# Antibody variants against the RQC P-site tRNA stabilizing factor

The target is the RQC P-site tRNA stabilizing factor from the Terrabacteria group.

Target sequence: MRLDKFLKVSRLIKRRTVANEVSDTGRVFVNGNPAKPAKQVKEGDVIRIEYANRAVTAKILKVPANNVSVQEAPTLYEIIE

Starting Fv, numbered sequentially along each chain: VH: QVQLVQSGAEVKKPGASVKVSCKASGYTFTKSIINWMRQAPGQGLEWMGWIAPPRGETTYADKFQGRVTFTLDTSISTAYMELSRLRSDDTAVYYCARPPLSSSSKDNEDIWGQGTLVTVSS VL: DVVMTQSPLSLPVTLGQPASISCRSSQSLVDSDGSTFLHWYLQKPGQSPQLLIYEVSNRYSGVPDRFSGSGSGTDFTLKISRVEAEDVGVYYCMQASSLPLTFGQGTKLEIK

The two are predicted to dock like this:
């Protein structure tokens, strides 16, 4: 699955992100390397999202074939920091 | 045998707090969120929010924001719901539940706890 | 909030006859890929709710094939082809497409 689709499906970029944090989303990394939206991701990959004032690191637990419910979305990853 | 087992019924006075436990067994506790719902006598189901193991990230329904707190003890696979400043219209059966997960057949078991009656009366 | 409206709220049915329950949402439940997170639950007397149908039309494990779900967008239907005594209880639709999670009011099915 593309990185950008996984971020959308998992809701790892939360809808309640402060507007300045969203606008300041600097870079996304997969397994330590800067990643483009089209990067293919898989189970076990580690995504790091760097915001202006903080960062979120998550391990991919499951890559679904389709969109998932809002209830299932948190199960697709594990926050590791 | 996947189970959610809740603590027993409680009787409280207005203004008190109640803490309901929900112990999970038969599955990996960190694989699913835990929902909390309630049902007043003779009424429908109402979603209160959820908590996501292992870090305990919470989402609360606006109606309960500021009065409800969800917590976890991952060492014993247990979720807790605490409701404060109780009033008579908080009398309900409280349920914990894990949702259906369409992406995994082995972990796709819809399970509700048996329910915990909380009665608030003076 | 997405409002879920069930019809009828009370459903007396003769044993062996079909039953149909309507659920309507105040906004579309369809996600960008066509997925629709509309679920049906049965709460039998004195029991916790149990899943019958997930994602509009998929029967949950162990649910008899006399139960079927259909619909799209904002209009959904649960059908029971032949009502049995064990089907008595309150039926709820629930949407998991957006927060907050919301249930219909419930439809009480009784044998008359």
């Amino acid at each position: 699955m593309r990185l950008d689709k996984f971020l959308k499906v998992s809701r790892l970029i939360k809808r309640r992100t402060v507007a300045n944090e969203v606008s300041d989303t600097g870079r996304v990394f997969v397994n330590g390397n800067p990643a483009k939206p089209a990067k293919q991701v898989k189970e076990g990959d580690v995504i790091r999202i760097e915001y202006a004032n903080r960062a979120v690191t998550a391990k991919i637990l499951k890559v679904p074939a389709n969109n998932v419910s809002v209830q299932e979305a948190p199960t697709l990853y594990e926050i590791i920091e | 045998q996947v189970q959610l087992v809740q603590s027993g019924a409680e009787v409280k006075k207005p203004g008190a707090s109640v803490k309901v436990s929900c112990k999970a067994s038969g599955y990996t506790f960190t694989k699913s969120i835990i929902n909390w719902m309630r049902q007043a006598p003779g009424q429908g189901l109402e979603w209160m929010g959820w908590i996501a193991p292992p870090r305990g990230e919470t989402t609360y329904a606006d109606k309960f924001q500021g009065r409800v707190t969800f917590t976890l003890d991952t060492s014993i696979s247990t979720a807790y719901m605490e409701l404060s400043r109780l009033r008579s219209d908080d009398t309900a059966v409280y349920y914990c539940a894990r949702p259906p997960l369409s992406s995994s057949s082995k972990d796709n078991e819809d399970i509700w706890g048996q329910g915990t009656l909380v009665t608030v009366s003076s | 909030d997405v409002v879920m409206t069930q019809s009828p709220l009370s459903l007396p049915v003769t044993l062996g006859q079909p039953a149909s329950i309507s659920c309507r949402s105040s906004q579309s439940l369809v996600d960008s890929d066509g997925s629709t997170f509309l679920h049906w639950y049965l709460q039998k007397p004195g029991q916790s709710p149990q899943l019958l149908i997930y994602e509009v039309s998929n029967r949950y494990s162990g649910v008899p094939d006399r139960f079927s779900g259909s619909g799209s967008g904002t209009d959904f239907t649960l059908k029971i082809s032949r009502v049995e005594a064990e089907d008595v209880g309150v039926y709820y639709c629930m949407q998991a497409s957006s927060l907050p999670l919301t249930f219909g009011q419930g439809t009480k099915l009784e044998i008359k």

All structures and changes in binding described here are computational predictions, not measurements.

## 1. VL S98L

VL S98, in CDR-L3, only grazes target V70. Replacing it with leucine is predicted to be neutral, and the starting design remains the parent. Leucine makes the same marginal contact, so its extra hydrophobic surface probably goes unused.

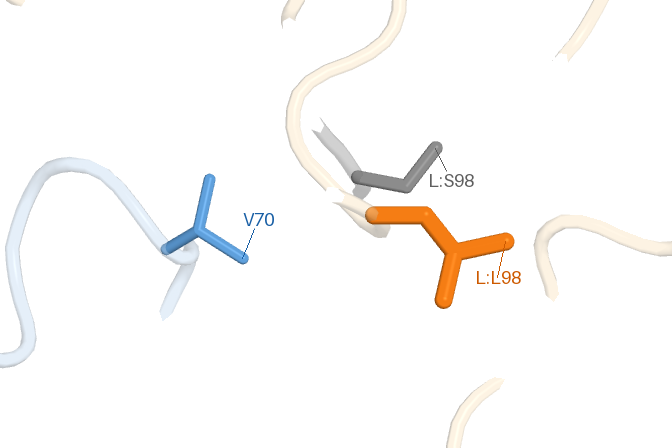
VL S98L beside target V70, with the old side chain in gray, the new one in orange and the target in blue. Only one of the repeated predictions is pictured each time, with dashes for its possible hydrogen bonds; the text counts only contacts that most of the models share.

## 2. VH E57M

This mutation exchanges a CDR-H2 glutamate, in slight contact with target I79, for uncharged methionine. It is expected to hurt and is not kept. The variant cannot be placed reliably on the target, and so faint an original contact does not explain the loss.

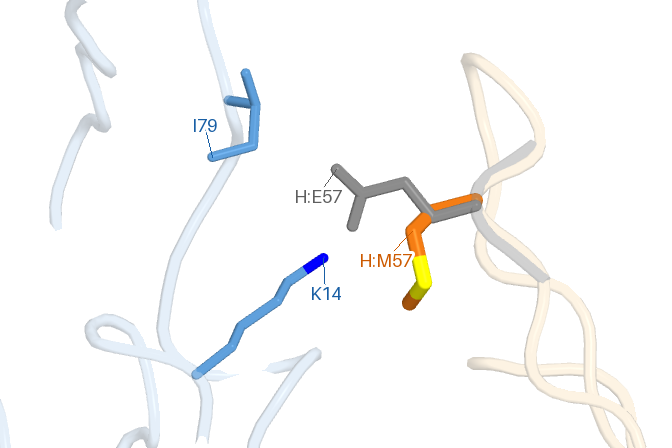
VH E57M overlaid on the parent's pose, with target K14 and I79.

## 3. VL S98E+L99K

In CDR-L3, VL S98 brushes target V70, while VL L99 packs against it. With glutamate and lysine in their places, the modelled interface improves, and this variant becomes the parent.

The contacts hardly change: VL E98 stays peripheral, and VL K99 still rests on the valine, presumably through its aliphatic stem. Altered local electrostatics may contribute, but neither mutation can be credited alone.

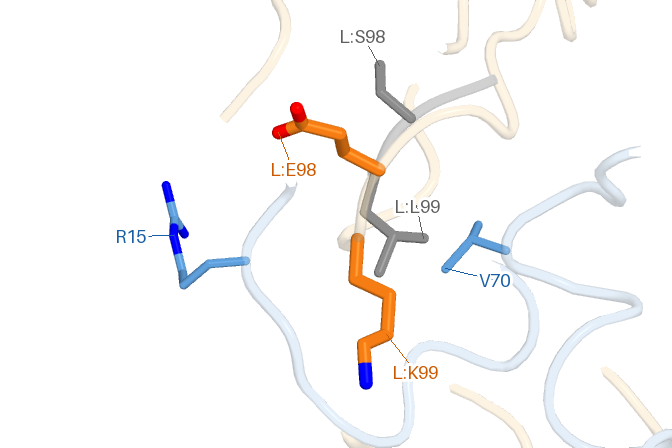
VL S98E+L99K with target R15 and V70.

## 4. VL F37R

VL F37, in CDR-L1, lies against the target loop at N67, V68 and S69. Arginine here is predicted to be strongly deleterious, so the parent stands. No dependable binding geometry emerges. A likely cause is that a flexible, charged side chain replaces a flat hydrophobic ring at a site where charge is costly to bury.

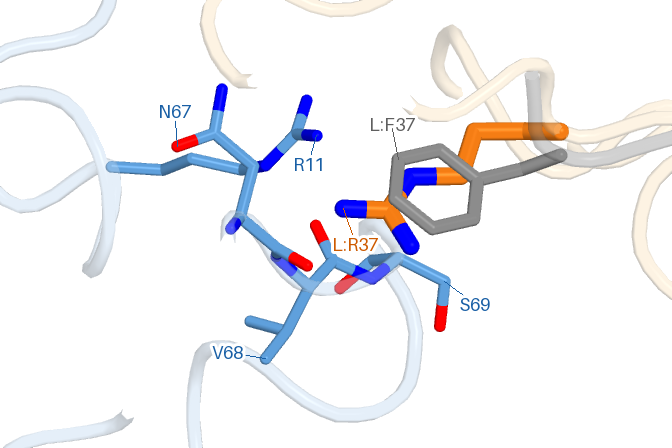
VL F37R superimposed on the parent's pose, with target R11, N67, V68 and S69.

## 5. VH R55N+L101R

VH R55, in CDR-H2, packs against target I79 and hydrogen-bonds to its backbone. VH L101, in CDR-H3, contacts target E72 and T75. The double mutation is predicted to be neutral and is not carried forward.

VH N55 keeps the backbone bond and VH R101 still meets target E72. Packing on target T75 disappears, as does packing on target I79, including that from VH E57. The surviving contacts may be the ones that matter most, although opposing effects of the two mutations could also cancel.

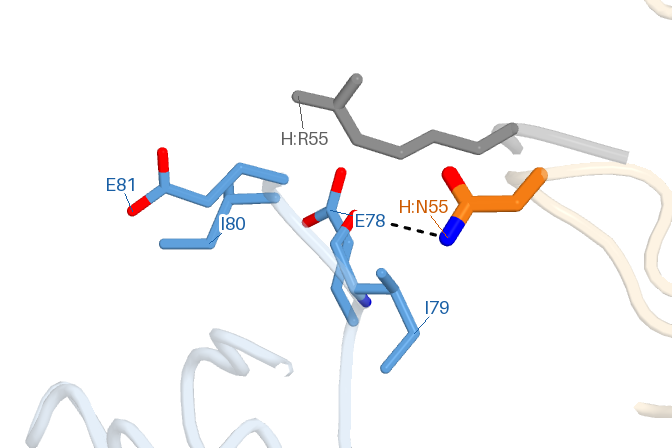
VH R55N with target E78, I79, I80 and E81.

## 6. VH W50L+S102Y

VH W50, in CDR-H2, spans target V70, Q71 and P74, and VH S102, in CDR-H3, hydrogen-bonds to target E72 through both backbone and side chain. When they become leucine and tyrosine, the modelled interface deteriorates sharply, and the pair is discarded.

The variant's position on the target is uncertain. Leucine probably cannot cover the same surface as the indole, and tyrosine may be too long to reproduce serine's bonding. Either or both could be responsible.

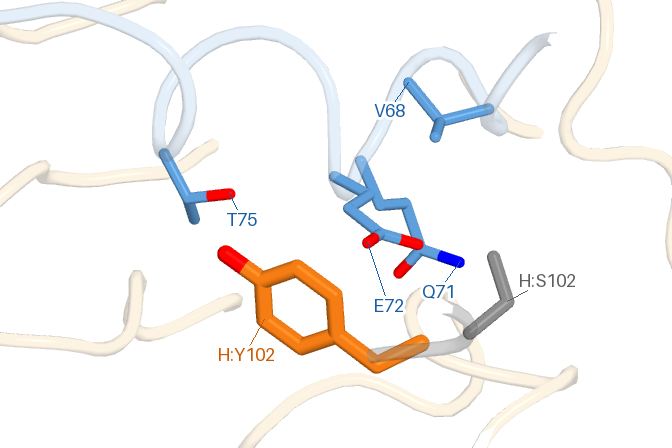
VH S102Y laid onto the parent's pose, with target V68, Q71, E72 and T75.

## 7. VL F37M+E98K

Methionine replaces the VL F37 ring that lies along target N67, V68 and S69, while lysine reverses the charge of VL E98 at the fringe of target V70. The combination is expected to hurt severely, leaving the parent unchanged. No reliable complex is obtained. Loss of the ring would fit the result for VL F37R, but the charge reversal may also contribute.

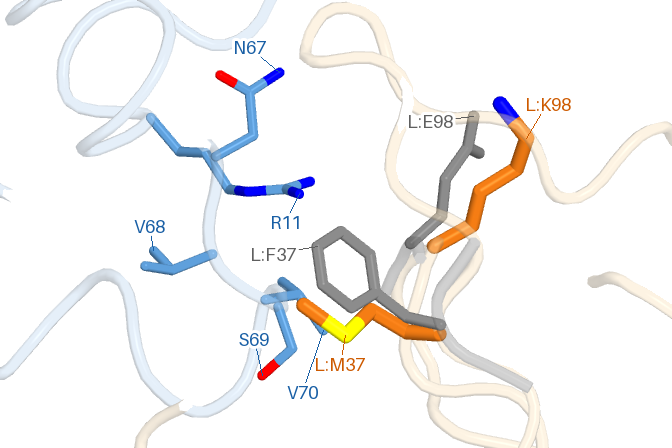
VL F37M+E98K overlaid on the parent's pose, with target R11 and N67 to V70.

## 8. VL F37L

Here VL F37 alone changes, offering leucine to the target segment from N67 to S69. The mutation is predicted to be strongly deleterious and is dropped. Its contacts cannot be assigned with confidence. Because leucine preserves nonpolar character, the result suggests that hydrophobicity is insufficient and that this loop needs the breadth and flatness of the ring.

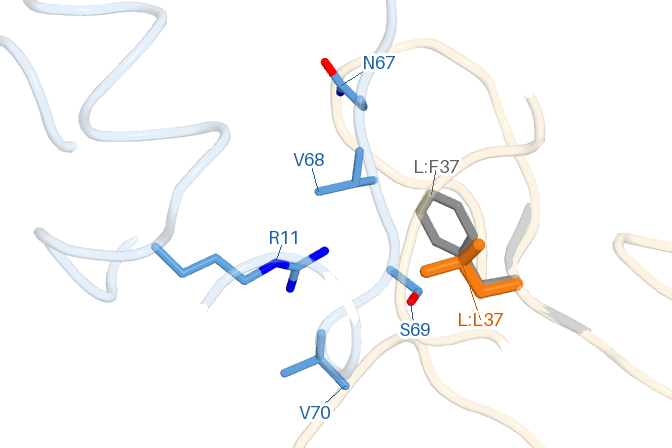
VL F37L placed in the parent's pose, with target R11 and N67 to V70.

## 9. VH L101T

VH L101 leans on E72 and T75, both in a helical part of the target. With threonine, the modelled interface deteriorates greatly, and leucine is retained. The model settles on no clear arrangement. Threonine is shorter and branches close to the backbone, so it may fall short of the helix or disturb the shape of CDR-H3.

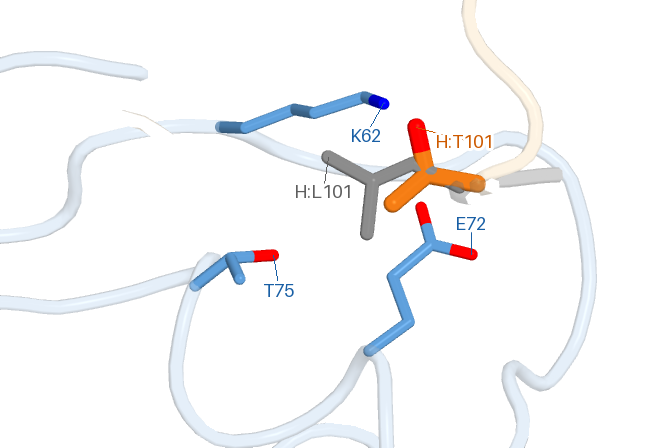
VH L101T with target K62, E72 and T75.

## 10. VH L101F

The same leucine, in contact with target E72 and T75, now becomes phenylalanine. This is expected to hurt, though less than threonine, and is not adopted. The bound geometry is again unresolved. Taken with the tolerance of arginine in variant 5, albeit in a double mutant, the result suggests a preference for reach and flexibility over a short branch or a rigid ring.

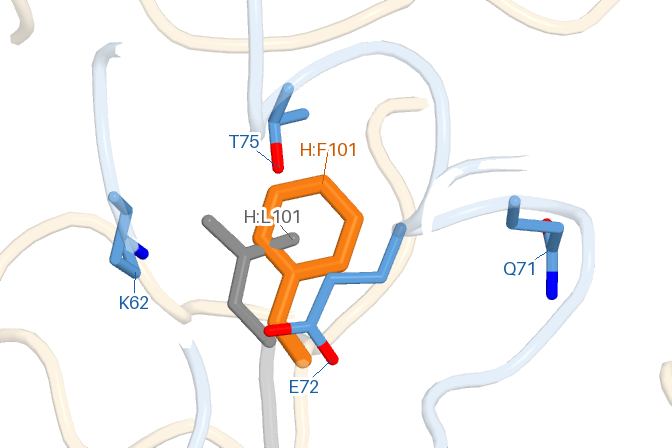
VH L101F with target K62, Q71, E72 and T75.

## 11. VL L101S

On the other chain, VL L101 of CDR-L3 packs against target Q71. Shortening it to serine is predicted to be highly deleterious, so the parent is kept. There is no trustworthy pose to inspect. Residues from both VH and VL surround this glutamine, and a small polar side chain probably leaves a gap in that enclosure.

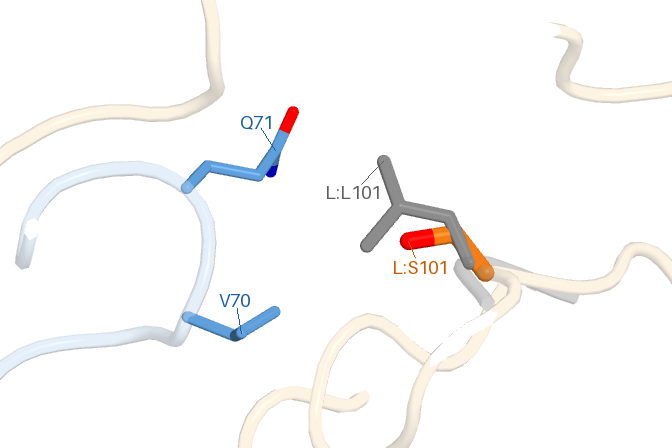
VL L101S superimposed on the parent's pose, with target V70 and Q71.

## 12. VH S102N + VL D33T

VH S102 hydrogen-bonds to target E72. VL D33, in CDR-L1, packs against target N67 and bonds to both its side chain and its backbone. With asparagine and threonine substituted, the modelled interface deteriorates, and neither mutation is kept.

The new contacts are uncertain. Both replacements can form hydrogen bonds, but such bonds depend on distance and direction, which either mutation might upset.

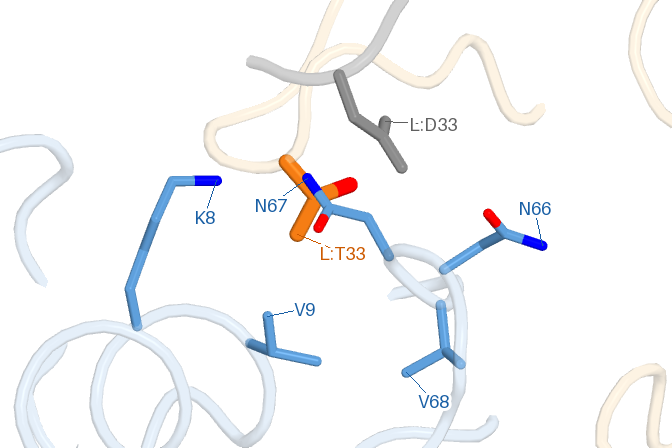
VL D33T laid onto the parent's pose, with target K8, V9, N66, N67 and V68.

## 13. VL S32D

In the parent, VL S32 of CDR-L1 hydrogen-bonds to target K8 and N67. Aspartate is predicted to be beneficial, and the variant becomes the new parent.

VL D32 keeps the bond to target N67 but not the one to K8, and neighbouring VL D31 loses a salt bridge with target R11. These contacts do not account for the gain. One possibility is that added negative charge suits this basic region of the target.

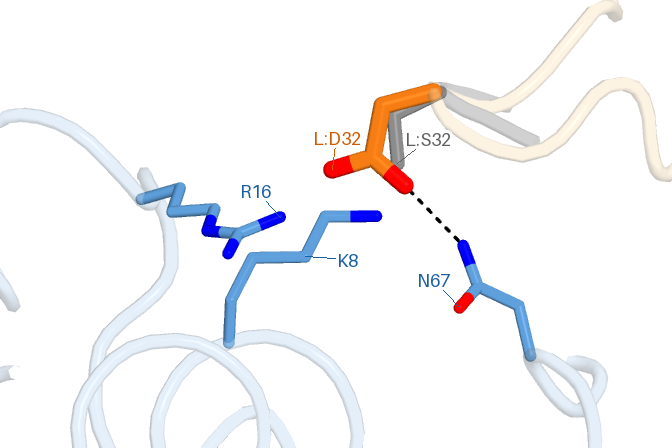
VL S32D with target K8, R16 and N67.

## 14. VH N35Y

VH N35, in CDR-H1, forms a hydrogen bond with target Q71. Tyrosine is expected to hurt badly, and asparagine stays. The variant has no well-defined placement. The much larger ring probably breaks the hydrogen bond and crowds the space that the glutamine occupies.

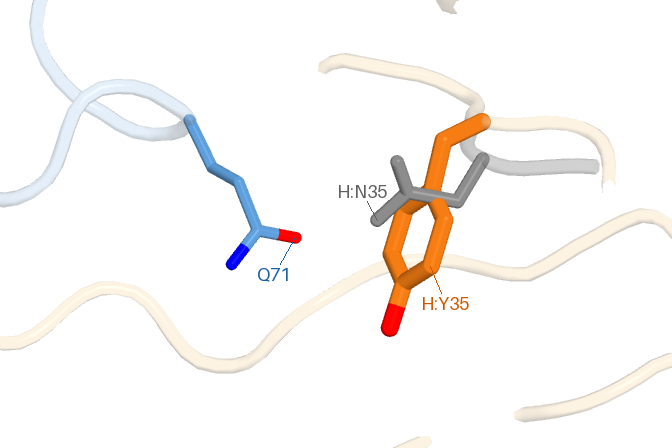
VH N35Y with target Q71.

## 15. VH P54L+R55Y

These adjacent CDR-H2 residues face a target strand. VH P54 scarcely reaches target E78, while VH R55 lies against target I79 and bonds to its backbone. With leucine and tyrosine, the modelled interface improves, and both mutations pass into the parent.

VH L54 now packs against target E78. VH Y55 extends along target Y77, E78 and I79, and its hydrogen bond goes to the backbone of target P74. Broader coverage of the strand is a plausible explanation, though the share due to each mutation is unknown.

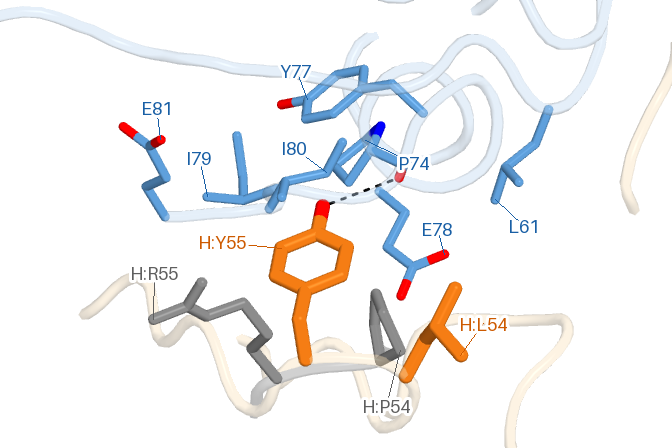
VH P54L+R55Y with target L61, P74 and Y77 to E81.

## 16. VH A52V

VH A52, also in CDR-H2, makes no persistent contact with the target. Valine is predicted to be strongly beneficial and is carried forward. It packs against target P74, which VH W50 also touches. The added methyl groups probably fill a gap beside the proline ring, burying nonpolar surface with little loss of side-chain freedom.

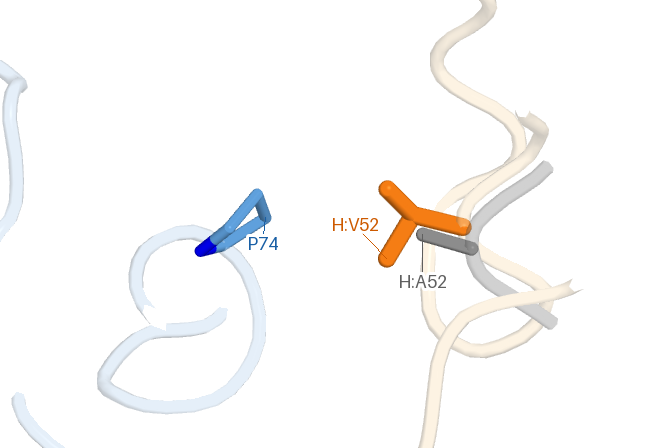
VH A52V with target P74.

## The final design

Variant 16 is the best overall, with a confidently modelled interface and far better predicted binding than the starting Fv. It carries VH A52V+P54L+R55Y and VL S32D+S98E+L99K.

Final sequence: VH: QVQLVQSGAEVKKPGASVKVSCKASGYTFTKSIINWMRQAPGQGLEWMGWIVPLYGETTYADKFQGRVTFTLDTSISTAYMELSRLRSDDTAVYYCARPPLSSSSKDNEDIWGQGTLVTVSS VL: DVVMTQSPLSLPVTLGQPASISCRSSQSLVDDDGSTFLHWYLQKPGQSPQLLIYEVSNRYSGVPDRFSGSGSGTDFTLKISRVEAEDVGVYYCMQASEKPLTFGQGTKLEIK

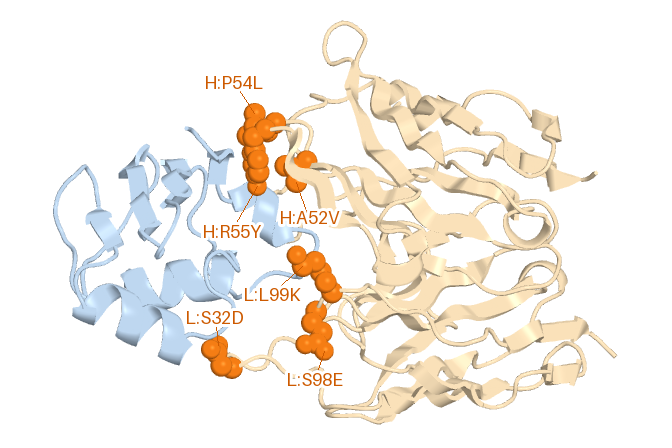
The final complex, with the target in pale blue, the binder in pale orange and side chains that differ from the start as orange spheres.

## What the target wants from a binder

The predictions favor a close-fitting enclosure for target Q71, with a hydrogen bond from VH N35 and packing from VH I33, W50 and P99 and VL A96 and L101. Beside it, target E72 is served by the small hydrogen-bonding residues VH S102 and S103 and by a side chain with reach and flexibility, such as leucine, at VH 101.

Along the target loop from N67 to S69, they favor phenylalanine at VL 37 and an acidic CDR-L1. In the final model, VL D31, D32 and D33 all bond to target N67, and VL D31 and D32 also form salt bridges with target K8. Near target V70, VL E98 and K99 are preferred as a pair. Target P74 and the strand from Y77 to I79 appear to reward fuller packing from CDR-H2, with valine at VH 52 and the leucine and tyrosine pair at VH 54 and 55.

The predictions argue against removing the ring at VL 37, shrinking VL L101 to serine, or placing tyrosine at VH 35, methionine at VH 57, or threonine or phenylalanine at VH 101. They also support leaving VH W50, VH S102 and VL D33 intact, although that evidence comes only from double mutants.